# Mutating a nanobody against SMI1

The target is the cell wall assembly regulator SMI1 from Flavobacteriales, possibly just one domain of it.

Target sequence: MNNKLTILNQILKEINHPILQIFEESESEKDIENKLGKMKLEINKNLIDLYLWRGGVNGASVYDGTFEYFFSFGSFIDIGSAFSLLLLDRKTLKIYDKKLPFIQSLTGDTVSIDLSSKSSTRGMLLLFSPSLTLSSELMTVYDSIEKWIETIIECYKRNAYKMNSDGTLEIDYQLEKEISLDLNPLSDFWKS

Starting nanobody, numbered sequentially rather than by an antibody scheme: QVQLQESGGGLVQAGGSLRLSCAASGSISSFAFNGWYRQAPGKQRELLASILSSGRTNYADSVKDRFTISRDNAKNTVYLQINSLKPEDTAVYYCNSIFKERPGKEDHYWGQGTQVTVSS

Modelled complex:
């Protein structure tokens, strides 16, 4: 996975993507593992590698109107904010269980990783979109964090993703679907 | 296809109030997100207030005690009440709406903006 993160970092540098200025500092691997353990979540190597590469963004600072997503579905948020979402959910709607919502959108959508050791969707990414789906339904969208990163890389390479002059993400939705379906054959979202 | 038109801006003395309106050409109940932004000369556009389809609201810390977002679905209008105005609130104010065809396929619509000028 680290090789793919290096490629993604180079892509973001080459287009001078504004997101590079707003990433939080990374926590240590030990601190991340301790927090996962307290939440009774499986340690996932790709999740650790992701957060060691960059700390995510503060959810409150993502929406200043000049910095858009560098991929579909939202912003990759700091791990503290992700745990806060899960803790609130466990006291309320209990949608996620052992899935960590680490991507969040302006419209309230999330993408979570399944950190259950026994789940049929273990290590996959799942989309929650309460405005467009039944209330508690989650749908697989990427086969793993590594496949999600690979999908982003390919979308930039094939111009399914472009950064507009104002910093917003322009998406070729048909090409995004083709790339995403090819790289994520186990995920249901792209088949519909 | 959706058009947004802001109104209610103008010149106001410090300490005064204005109510900004954002009229939509389509039903606002189908928006996943309605927001008010502002942009002062030489500064980046900033999000001030938002309201989701669920009715949940959010505010920037700089304005949460003074600004209130609301909507009237029957009139297809989103409002921003702006109170206790200061000269630093002088900016062009924009409304924004987000439609989702599906998760990850979001259409953003912006109004033309309305000028708010606060004199001391």
């Amino acid at each position: 996975m680290n090789n793919k993160l290096t490629i993604l970092n180079q892509i973001l540098k080459e287009i001078n993507h504004p997101i590079l200025q707003i990433f939080e500092e990374s926590e240590s691997e030990k601190d991340i593992e301790n927090k996962l353990g307290k939440m009774k979540l499986e340690i996932n190597k790709n999740l650790i590698d992701l957060y060691l590469w960059r700390g995510g963004v503060n959810g409150a600072s993502v929406y200043d109107g000049t910095f858009e997503y560098f991929f579909s579905f939202g912003s990759f948020i700091d791990i503290g904010s992700a745990f806060s979402l899960l803790l609130l959910d466990r006291k309320t709607l209990k949608i996620y269980d052992k899935k960590l919502p680490f991507i969040q959108s302006l419209t309230g959508d999330t993408v979570s990783i399944d950190l259950s050791s026994k789940s049929s969707t273990r290590g996959m990414l799942l989309l929650f979109s309460p405005s467009l789906t039944l209330s508690s339904e989650l749908m697989t969208v990427y086969d793993s964090i590594e496949k999600w990163i690979e999908t982003i890389i390919e979308c930039y390479k094939r111009n399914a993703y472009k950064m507009n002059s104002d910093g917003t993400l322009e998406i070729d939705y048909q090409l995004e679907k083709e790339i995403s379906l090819d790289l994520n054959p186990l995920s249901d979202f792209w088949k519909s | 296809q959706v058009q947004l038109q802001e109104s209610g801006g103008g010149l106001v003395q410090a300490g005064g109030s204005l109510r900004l309106s954002c009229a939509a050409s389509g039903s606002i109940s189908s928006f996943a997100f309605n927001g008010w932004y502002r942009q002062a000369p030489g500064k980046q556009r900033e999000l001030l207030a938002s309201i989701l389809s669920s009715g949940r609201t959010n505010y920037a810390d700089s304005v949460k005690d003074r600004f209130t977002i609301s909507r009237d679905n029957a009139k297809n209008t989103v409002y921003l009440q702006i109170n206790s105005l200061k000269p630093e609130d002088t900016a062009v104010y924009y409304c924004n709406s987000i439609f989702k065809e599906r998760p990850g396929k979001e259409d953003h619509y912006w109004g033309q903006g309305t000028q708010v000028t606060v004199s001391s």

Every structure and binding effect described here comes from computation, not from experiment.

## 1. F33Y

Q: Briefly, what is F33Y predicted to do to binding?

A: Impair it severely. In the starting nanobody, which is our template until a mutant beats it, F33 of CDR1 rests against the target's L106. Tyrosine keeps the ring and adds only a hydroxyl, yet the mutant cannot be placed reliably on the target. A polar tip may be unwelcome beside that leucine.

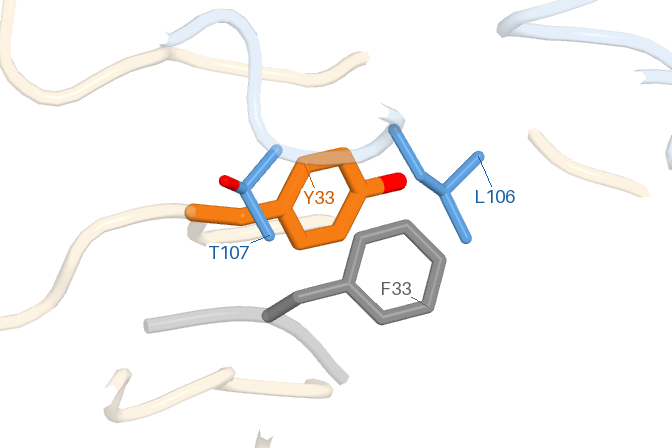
F33Y near the target's L106 and T107, with the old side chain in gray, the new one in orange and target residues in blue. These views use one predicted model apiece and draw its polar contacts as dashes; the text follows the consensus of the predictions, so the two can differ.

## 2. K100P

Q: What is the verdict on K100P: tighter, looser or the same predicted binding?

A: Far looser. The binder's K100, in CDR3, forms a salt bridge with the target's D109, hydrogen bonds to its T107 and S131, and touches its L132. Proline has neither the charge nor the reach for this, and it constrains the backbone too. No dependable complex emerges.

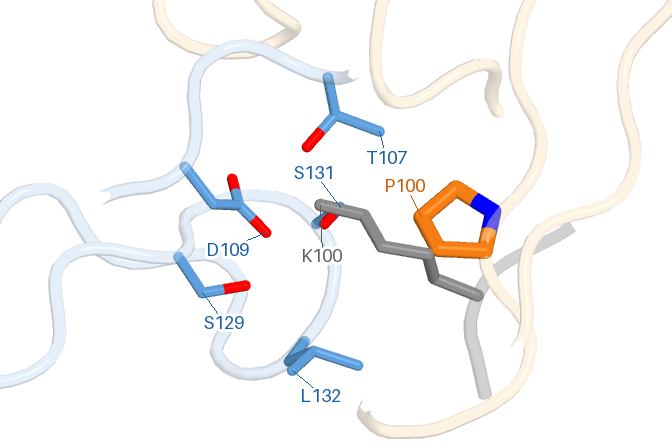
K100P with the target's T107, D109, S129, S131 and L132.

## 3. I98P

Q: Is I98P expected to be a help, a hindrance or neither?

A: A major hindrance. I98, near the start of CDR3, lies against the target's L106 and T107. Proline is also nonpolar, but it is shorter and lacks a backbone NH, so it could both weaken that contact and distort the loop's base. The mutant's placement is too uncertain to separate those explanations.

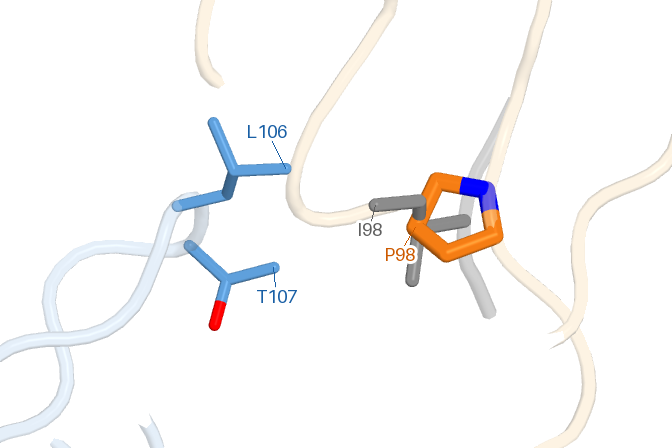
I98P laid onto the template's pose, beside the target's L106 and T107.

## 4. R102L

Q: Is the R102L mutant predicted to be a stronger binder than the template, or a weaker one?

A: A weaker one. R102 in CDR3 makes a salt bridge with the target's E176 and leans on its F189. Leucine gives up both and meets the target's Y173 instead, and the nanobody shifts.

The binder's L52, S54 and N58 pick up contacts with the target's G108, F128 and Y63, respectively. Meanwhile, binder F33 leaves target L106, binder P103 leaves target L127, and binder K100 loses its hydrogen bond to target S131. The new contacts apparently do not repay the losses.

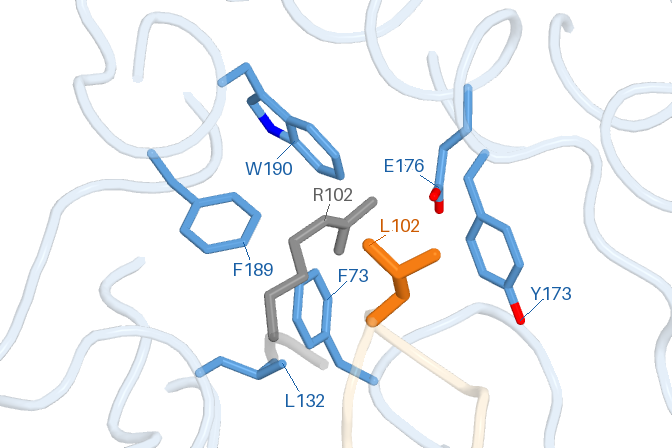
R102L among the target's F73, L132, Y173, E176, F189 and W190.

## 5. A32D

Q: Would A32D hurt how this binder sticks to the target?

A: No, it is predicted to help. A32 in CDR1 touches the target's T107. Aspartate keeps that contact and adds a hydrogen bond to the target's S131, while the binder's K100 settles more closely against the target's D109. A short carboxylate is a natural partner for a serine hydroxyl, which plausibly explains the gain. A32D is carried forward in the new template.

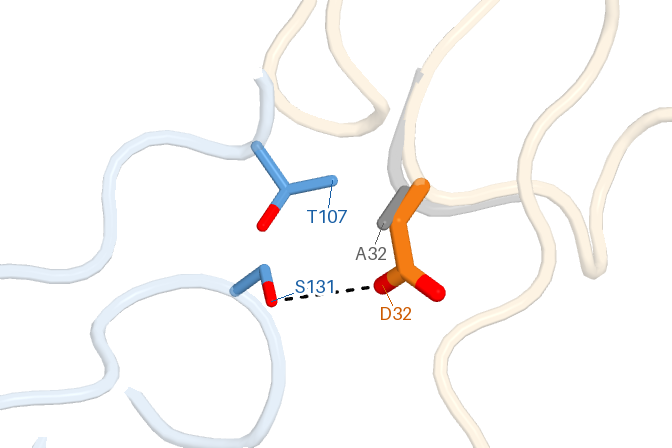
A32D beside the target's T107 and S131.

## 6. P103F

Q: In short, how does P103F affect modelled binding?

A: It impairs it badly. P103 in CDR3 nestles among the target's F73, L127, S129, L132 and F189. Such mostly hydrophobic surroundings might seem to invite phenylalanine, but the mutant finds no convincing way to sit. The larger ring may not fit, or the loop may need proline's rigidity.

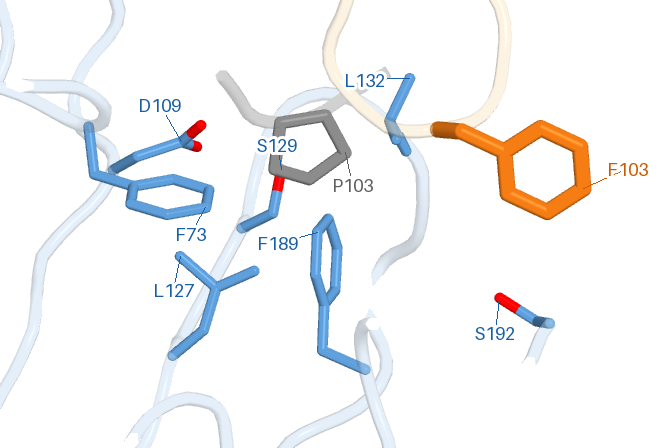
P103F laid onto the template's pose, with target residues including F73, L127, S129, L132 and F189.

## 7. K100R

Q: Does K100R make predicted binding tighter, looser or the same?

A: Much looser. In this template, the binder's K100 pairs with the target's D109, touches its L132 and hydrogen bonds to its S129 and S131. Arginine preserves the positive charge, yet the complex becomes unreliable. Its broad, flat tip probably cannot reproduce the arrangement around lysine's compact amino group.

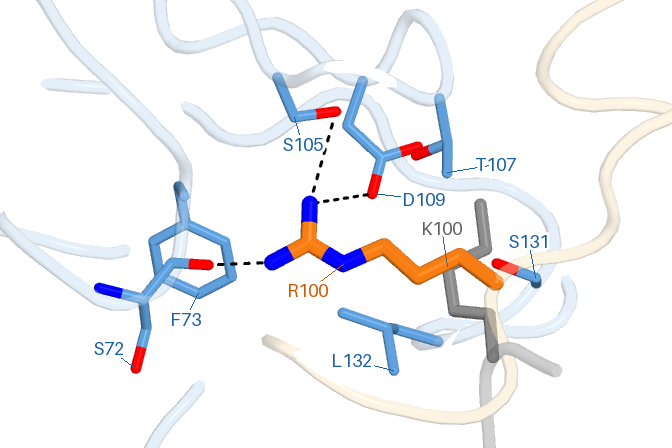
K100R with target residues including T107, D109, S131 and L132.

## 8. F33L

Q: Could you give a verdict on F33L: a predicted help, a hindrance or neither?

A: A serious hindrance. Leucine could in principle offer the target's L106 a hydrophobic partner, as the binder's F33 does, but no trustworthy binding arrangement results. With tyrosine also faring poorly, this position seems to need both phenylalanine's flat shape and its nonpolar tip.

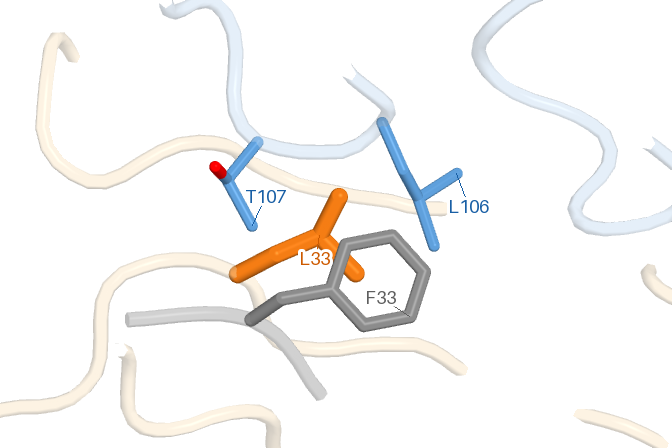
F33L next to the target's L106 and T107.

## 9. D32L

Q: Which better describes the D32L mutant in the model: stronger than the template, or weaker?

A: Far weaker. The binder's D32 touches the target's T107 and hydrogen bonds to its S131. Leucine's side chain cannot make that bond, and the mutant has no well-defined position on the target. Alanine lacks the bond too and still forms a modelled complex, so nonpolar bulk is probably part of the problem.

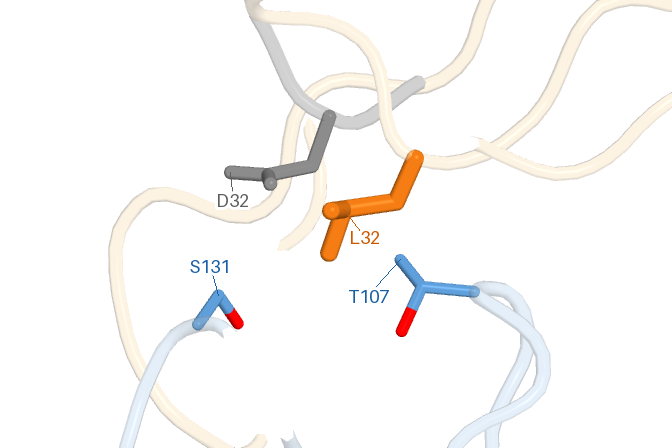
D32L alongside the target's T107 and S131.

## 10. K100A

Q: Would K100A hurt the nanobody's hold on the target?

A: Yes, it is predicted to hurt a great deal. Alanine removes the group that links the binder's K100 to the target's D109, S129 and S131, and the complex is left in doubt. Unlike proline, alanine asks little of the backbone, and unlike arginine, it adds no bulk. Together, these mutants suggest that the site needs lysine itself.

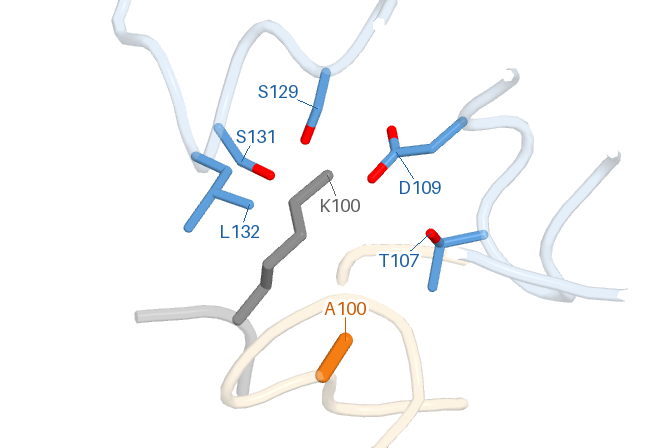
K100A amid the target's T107, D109, S129, S131 and L132.

## 11. R102G

Q: Briefly, what should R102G do to binding?

A: It is predicted to impair it sharply. In this template, the binder's R102 contacts the target's F189, though its earlier salt bridge is absent. Glycine removes the side chain and makes the loop more flexible, and the mutant cannot be positioned with any assurance. Arginine evidently offers something beyond that salt bridge, perhaps its long contact surface.

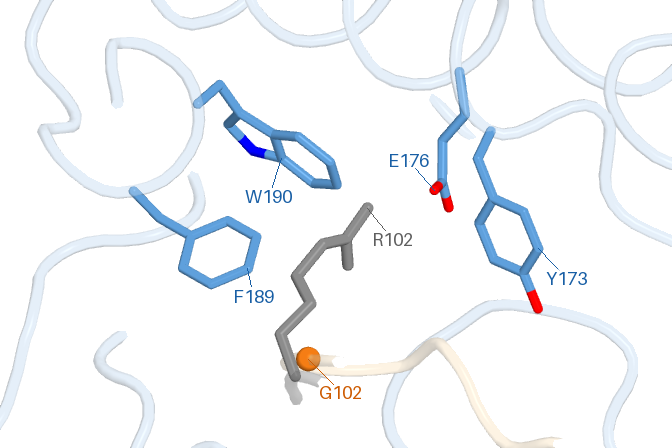
R102G laid onto the template's pose, near the target's Y173, E176, F189 and W190.

## 12. L52S

Q: What is the computed verdict on L52S: tighter, looser or the same?

A: Looser by a wide margin. L52 in CDR2 sits against the target's T107. Serine is smaller and polar, and it yields no credible complex. Threonine has a methyl group as well as a hydroxyl, and this part of the binder may rely on nonpolar contact with it.

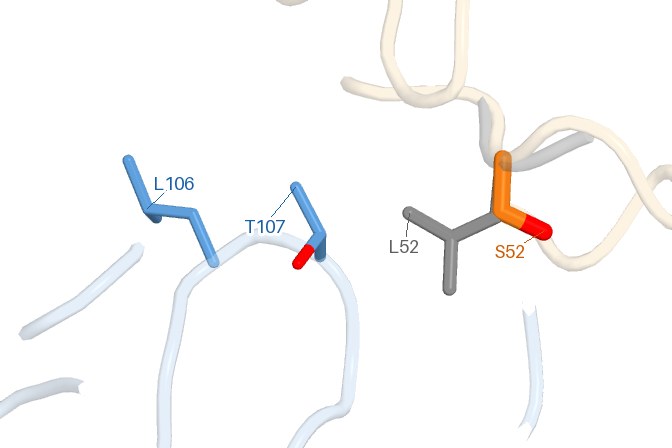
L52S laid onto the template's pose, by the target's L106 and T107.

## 13. L52Y

Q: Is L52Y a help, a hindrance or neither for predicted binding?

A: A large hindrance. Tyrosine offers the target's T107 more surface than the binder's L52 does, but again the nanobody finds no reliable seat. Since smaller serine and larger tyrosine both fare badly, a medium-sized nonpolar side chain looks like the best match. Both replacements carry a hydroxyl, so size and polarity are hard to disentangle.

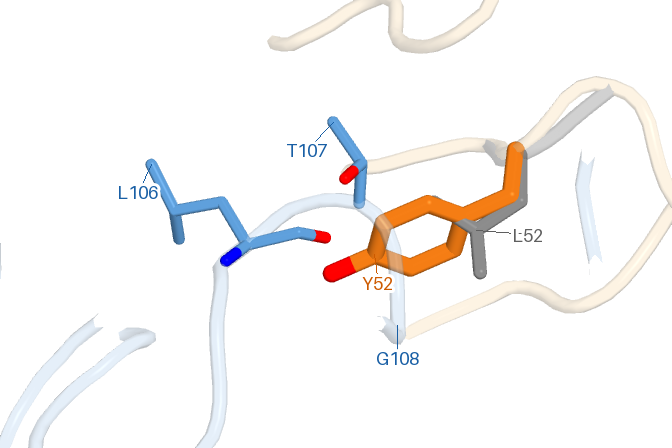
L52Y laid onto the template's pose, with the target's L106, T107 and G108.

## 14. G104W

Q: Is the G104W mutant expected to bind more strongly than the template, or more weakly?

A: More strongly. G104 in CDR3 only grazes the target's S72, F73, I171 and Y173. Tryptophan makes contact with the target's S72, F73, L132, Y173, F189 and W190, and hydrogen bonds to its E176. The indole ring likely fills an aromatic pocket that glycine leaves vacant, while its NH can serve the nearby carboxylate.

The nanobody shifts as well. Its R102 moves from the target's F189 to L132 and L134, and its E106 gains a backbone hydrogen bond to the target's Y173. Binder P103 leaves target F73, and binder K100 sits less snugly against target D109 but keeps the salt bridge. G104W joins A32D in the template.

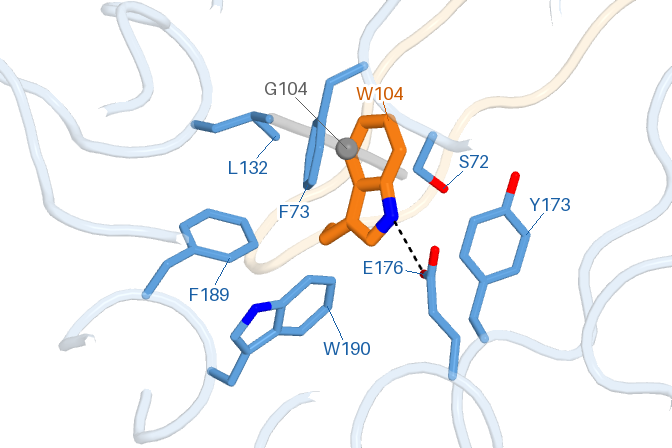
G104W, with the old binder laid onto the new pose, among the target's S72, F73, L132, Y173, E176, F189 and W190.

## 15. E106Y

Q: Would E106Y hurt how the nanobody sticks?

A: Yes, the prediction is that it hurts badly. E106 in CDR3 reaches the target's Y173 through a backbone hydrogen bond, which tyrosine could in principle keep. The mutation also removes a negative charge that, in the starting design, sits close to the target's acidic D109. Even so, no dependable complex forms, and the contacts do not explain why.

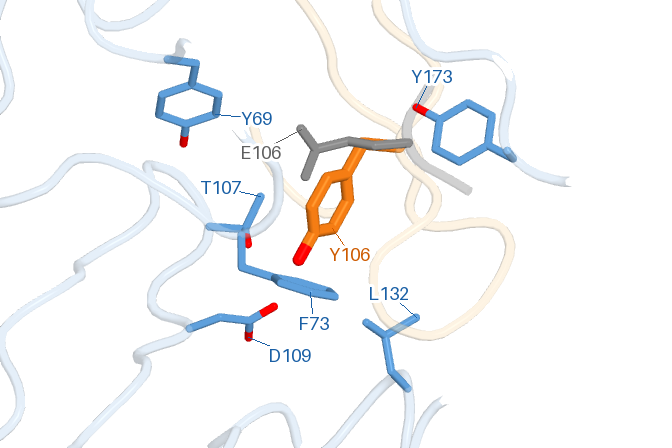
E106Y laid onto the template's pose, with target residues including F73, D109 and Y173.

## 16. R102W

Q: What is the predicted effect of R102W on binding?

A: It impairs it greatly. The binder's R102 now lies along the target's L132 and L134. Tryptophan might seem to suit those leucines, but the mutant's placement is unresolved. Leucine, glycine and tryptophan each lose to arginine in their respective templates, suggesting that its flexible length, its charge or both matter here.

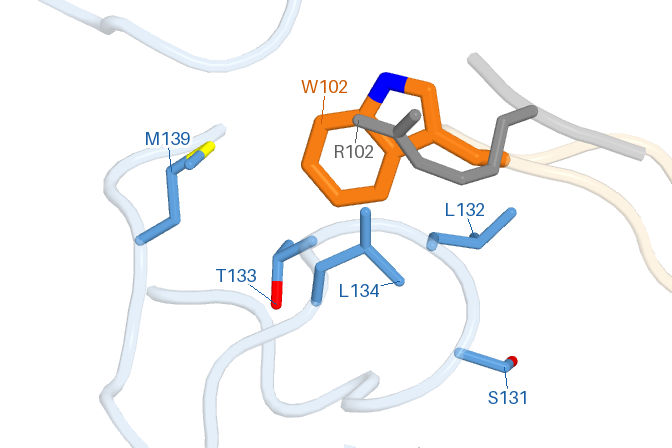
R102W laid onto the template's pose, near the target's S131, L132, T133, L134 and M139.

## What this target wants

The best design carries A32D and G104W. It is predicted to bind better than the starting nanobody, and its modelled interface is moderately confident.

Final sequence: QVQLQESGGGLVQAGGSLRLSCAASGSISSFDFNGWYRQAPGKQRELLASILSSGRTNYADSVKDRFTISRDNAKNTVYLQINSLKPEDTAVYYCNSIFKERPWKEDHYWGQGTQVTVSS

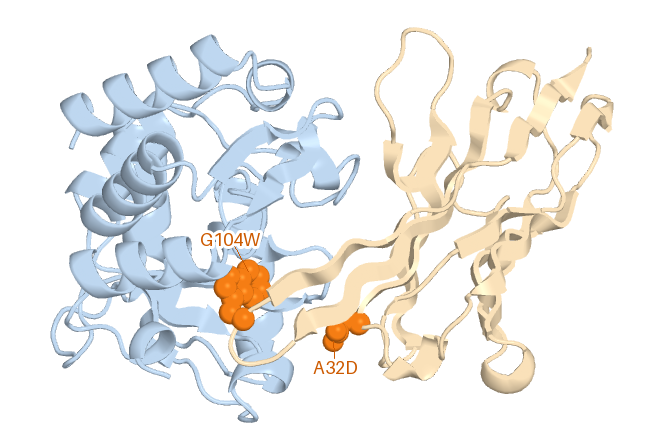
The final complex, with the target in pale blue, the binder in pale orange and the side chains changed by A32D and G104W as orange spheres.

The predictions favor a large aromatic side chain at binder position 104, where tryptophan meets the target's F73, Y173, F189 and W190 and hydrogen bonds to its E176. They favor lysine at binder position 100, paired with the target's D109 and bonded to its T107 and S131.

Around the target's L106 and T107, the preference is for the binder's nonpolar F33, L52 and I98. At binder position 32, aspartate is favored over alanine or leucine, although in the final model it keeps only the T107 contact and no longer bonds to the target's S131. In CDR3, the predictions support keeping R102, P103 and E106. The neighboring K105 also touches the target's Y173 but is untested.

The changes to avoid are proline at binder positions 98 and 100, aromatic replacements at 52, 102, 103 and 106, and trimming the side chains at 52, 100 and 102. Even conservative swaps such as F33Y and K100R are strongly disfavored. The predicted gains come where a very small residue has room to grow into chemistry that matches the target.